Editing a nanobody against a Thermoprotei cofactor biosynthesis protein

Our target is a dinitrogenase iron-molybdenum cofactor biosynthesis domain-containing protein from Thermoprotei, possibly just one domain of it: MKVAAPVAKRGKELLLFPHFGRAPYFAFAEVEEGKVISVEVVENSYKEHEHGRGGGVLGLILSRKPECLVALGMGERAFEQLAEEGVKVYFYPSKEGEMPPFEQAIEAVVSGKLKEATEAVEAEEEHRGHHNRNEE

Our starting binder is this nanobody: QVQLQESGGGLVQPGGSLRLSCAASGTTSDSYLMGWYRQAPGKERELVASILSARSTDYAESVEGRFTISRDNVKNTLYLQMNSLKPEDTAMYYCRDATTNSWGQGTQVTVSS

The structures and binding effects we will discuss are all computed, and none has been measured. Residues are numbered sequentially along each chain, with no antibody numbering scheme.

Let's walk around the site. In the binder's CDR1, D30 forms a salt bridge with target K9, Y32 rests against target K9, K12, L14 and V41, and L33 lies along the target strand from V36 to V39. CDR2 reaches target K35 and, on a helix, E103. In CDR3, R96 and A98 hydrogen-bond to the backbone of target I37 and V39, respectively. Each mutant is built on the best design so far and compared with it.

We begin with L33V and S53F, and the predicted hold on the target is far looser than at the start. Binder L33 covered the target strand, and S53 hydrogen-bonded to target E103. The mutant cannot be placed reliably. Valine may be too short or phenylalanine too bulky, but we cannot separate the two.

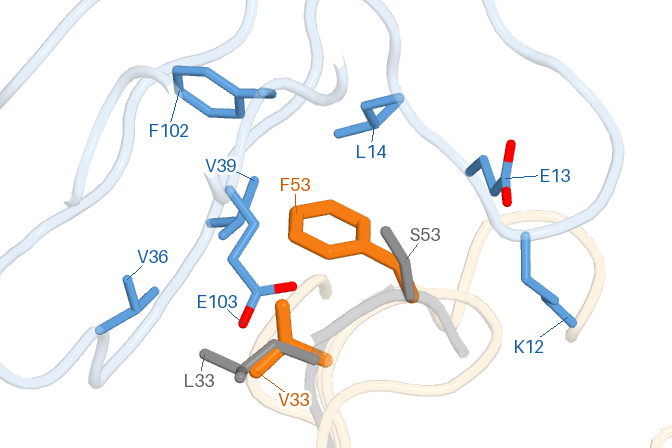
L33V and S53F near target V36, V39 and E103, with old side chains gray, new ones orange and target residues blue. In every panel, a dashed line is a polar contact in that particular model; the discussion ignores those that don't recur across predictions.

Next come L52R and S56Y, and this mutant is predicted to bind much less strongly. Both original CDR2 residues lay against target E103. Arginine might seem a natural partner for that glutamate, yet no dependable binding arrangement emerges. Perhaps the larger side chains crowd the helix.

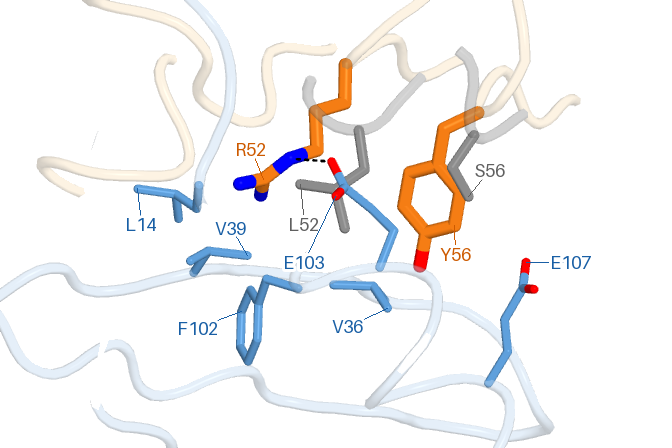
L52R and S56Y near target V36, F102 and E103.

Incorporating A98Y and T99I is expected to reduce affinity sharply. Binder A98 paired backbone to backbone with target V39, which T99 only grazed. The new contacts are uncertain, but where backbones come this close, there may be little room for a ring.

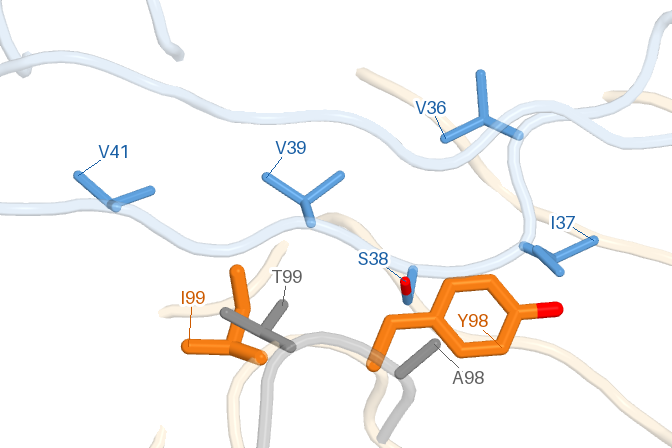
A98Y and T99I, laid onto the earlier pose, beside target I37, S38 and V39.

For S29P with A98D, the affinity forecast is a steep decline. Binder S29 only brushed target K12, while A98 bonded to target V39, and the mutant finds no convincing fit. Proline could distort CDR1, or aspartate could sit badly against the strand.

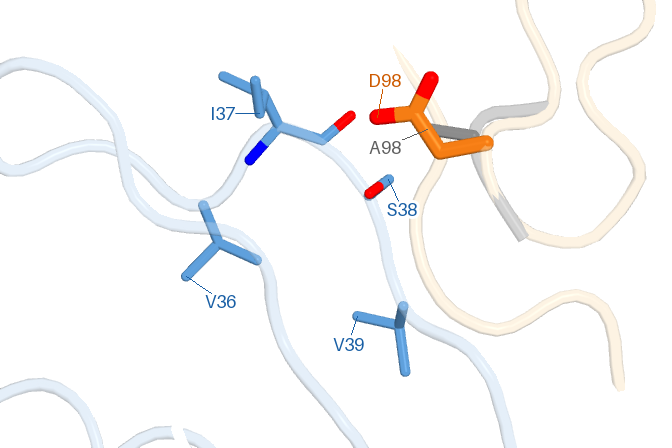
A98D, laid onto the earlier pose, beside target V36 through V39.

With A98G in place, predicted binding is stronger than for the starting design. Glycine keeps the backbone bond to target V39, and binder R96 gains a hydrogen bond to target S38. Removing the methyl group plausibly lets CDR3 settle against the strand. We carry A98G forward.

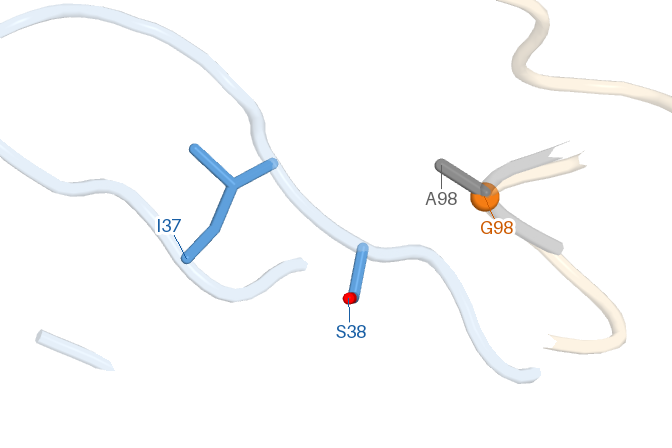
A98G beside target I37 and S38.

Now take S29W. Judged against the best design so far, its modelled hold is looser. Position 29 goes from brushing target K12 to making a backbone hydrogen bond with it, and binder Y59 gains one to target K35. However, binder T28 and S53 lose their hydrogen bonds to K12, so the new contacts may not repay the losses.

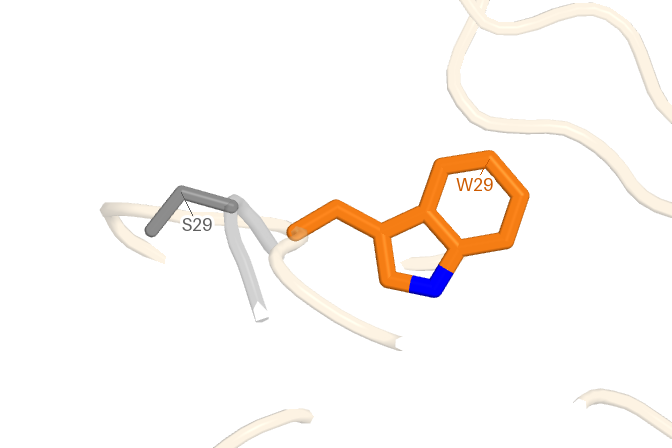
S29W, with the old binder laid onto the new pose and no target residue near enough to draw.

The mutant combining Y59P and G98L is computed to bind far less strongly. Binder Y59 skimmed target K35, and G98 paired with target V39; afterward, there is no trustworthy placement. Crowding at 98 would fit what we have seen, although proline could also disturb the binder's backbone.

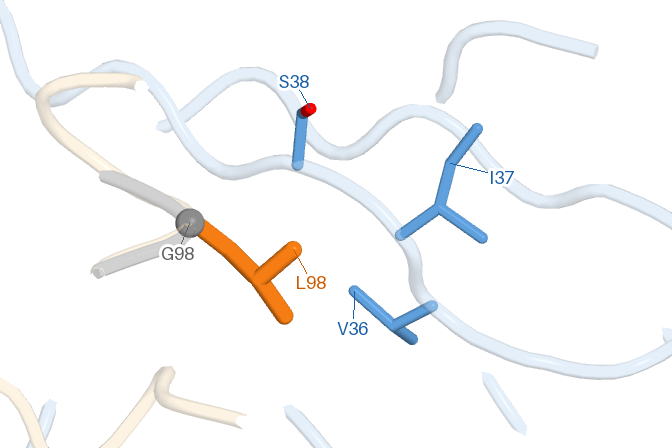
G98L, laid onto the earlier pose, beside target V36, I37 and S38.

Introducing S29Y and Y32I is predicted to lower affinity. Binder Y29 finds no lasting contact. I32 still meets target K12 and L14 but no longer reaches K9 or V41, and binder T28 loses its bond to K12. An aromatic ring may span this patch better, though either edit could contribute.

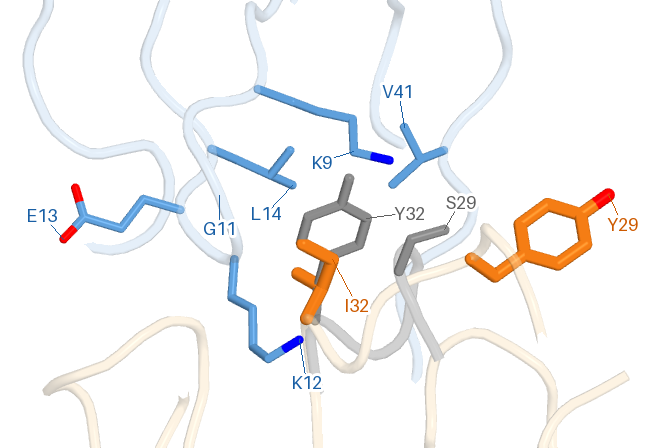
Y32I and S29Y near target K9, K12, L14 and V41.

For D58L alone, computed affinity shows a large decline. The binder's aspartate lay against target K35, and with leucine the complex cannot be modelled with confidence. A greasy side chain may be a poor neighbor for that charged lysine.

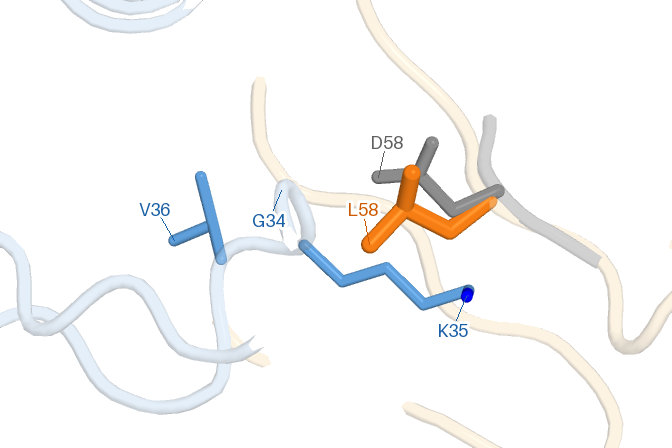
D58L, laid onto the earlier pose, beside target G34, K35 and V36.

With S31T and Y32F in place, modelled binding is stronger. Binder T31 hydrogen-bonds to target K12, which serine scarcely reached. F32 keeps the tyrosine's packing partners and adds target E13, suggesting that the ring matters more than its hydroxyl. Binder S53 does lose its bond to the K12 backbone. We cannot divide the credit, and both edits join A98G.

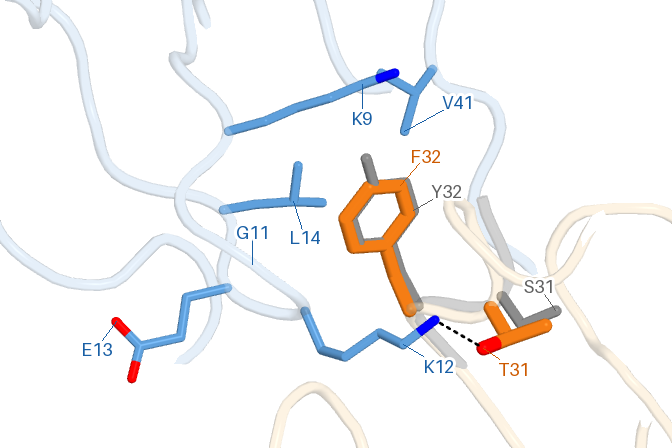
Y32F and S31T near target K9, K12, E13, L14 and V41.

Turning to S53G, the predicted hold is about the same as for the best design so far. Binder S53 leaned on target E13 and hydrogen-bonded to E103, whereas glycine only grazes target K12 and E103. Meanwhile, binder R71 comes to rest against K12. Either that compensates, or the serine's contacts are worth little. We keep S53.

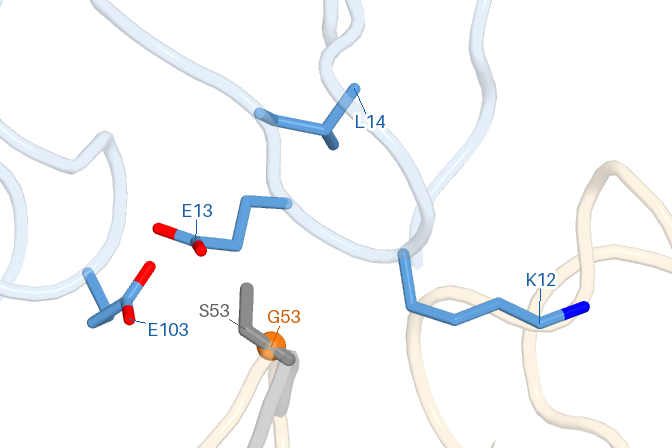
S53G near target K12, E13 and E103.

The S29D and D58S mutant is expected to bind more strongly. Binder position 29 still just brushes target G11 and K12, and position 58 still lies against target K35, so the contacts do not explain the gain. Aspartate may suit the lysine-rich surroundings of that loop. Position 58 apparently can do without its charge here, which suggests that leucine's trouble was bulk or greasiness. Both edits go forward.

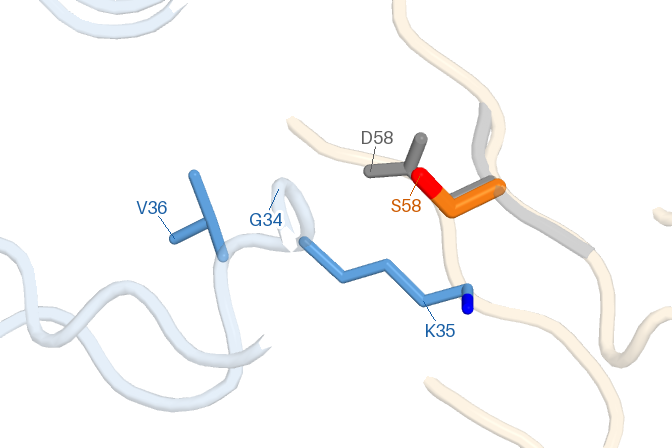
D58S beside target G34, K35 and V36.

Incorporating S50A and Y59R is predicted to cut affinity greatly. Binder S50 and Y59 made only glancing contact with target V36 and K35, respectively, yet the mutant has no reliable placement. Arginine might repel the lysine, or the serine hydroxyl might be missed.

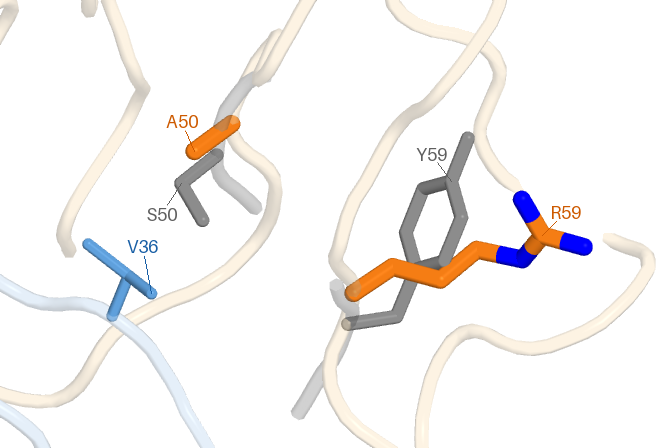
Y59R and S50A with target V36.

For S50G by itself, the affinity prediction is a steep drop. No credible complex emerges, and the serine's faint contact with target V36 hardly explains that. Since alanine and glycine both lack its hydroxyl, one possibility is that this group helps hold CDR2 in shape.

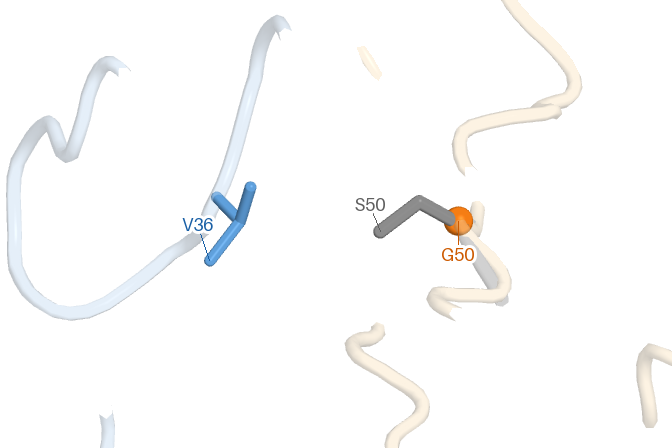
S50G, laid onto the earlier pose, beside target V36.

With S56L and R96P in place, predicted binding is far weaker. Binder S56 sat against target E103, while R96 hydrogen-bonded to target S38 and the I37 backbone. The mutant's contacts are uncertain. Proline cannot donate hydrogen bonds as arginine does, but leucine beside the glutamate may also be costly.

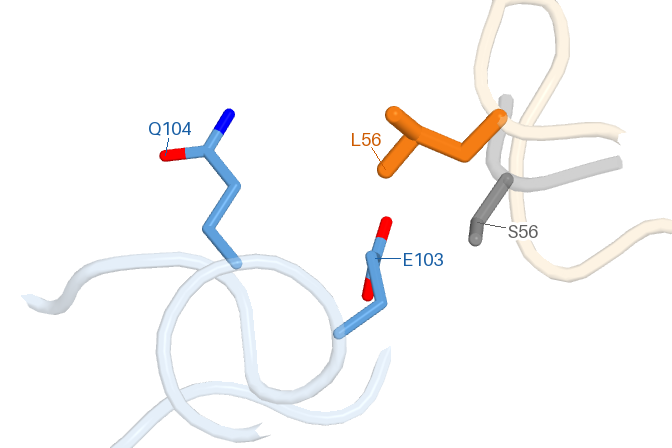
S56L, laid onto the earlier pose, beside target E103 and Q104.

The best design overall therefore carries S29D, S31T, Y32F, D58S and A98G. It is predicted to bind far better than the start, with a confidently modelled interface.

Here is its sequence: QVQLQESGGGLVQPGGSLRLSCAASGTTDDTFLMGWYRQAPGKERELVASILSARSTSYAESVEGRFTISRDNVKNTLYLQMNSLKPEDTAMYYCRDGTTNSWGQGTQVTVSS

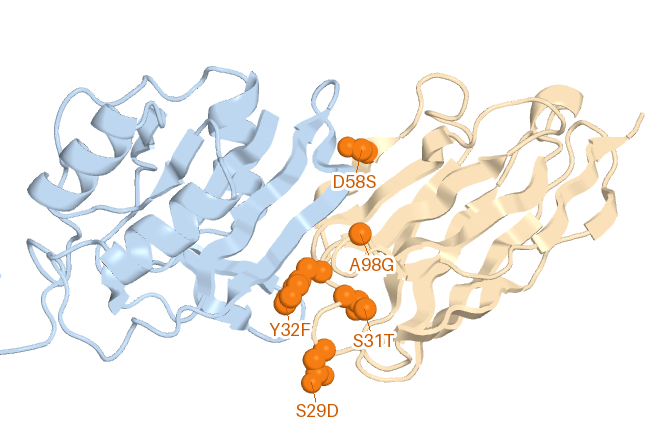
The whole final complex, with the target pale blue, the binder pale orange and side chains that differ from the start as orange spheres.

So what does this target want from a binder? Along its strand from V36 to V39, the predictions favor a close approach, with binder L33 packing, R96 donating hydrogen bonds, and a glycine at 98 pairing backbone to backbone. Around target K9, K12 and L14, they favor an aromatic ring at binder position 32, best seen as phenylalanine together with a hydrogen-bonding T31. The D30 salt bridge is retained but untested, and at 29 the preferred design has aspartate, which arrived together with S58.

In the binder's CDR2, the predictions favor keeping S50, a small polar residue at 58 beside target K35, and L52 and S56 against the target helix, while position 53 tolerates glycine. They argue against tryptophan at 29, leucine at 58 and glycine at 50. More tentatively, because these edits came in pairs, they discourage larger side chains at 56 and 98, shortening L33, and putting proline in the binding loops.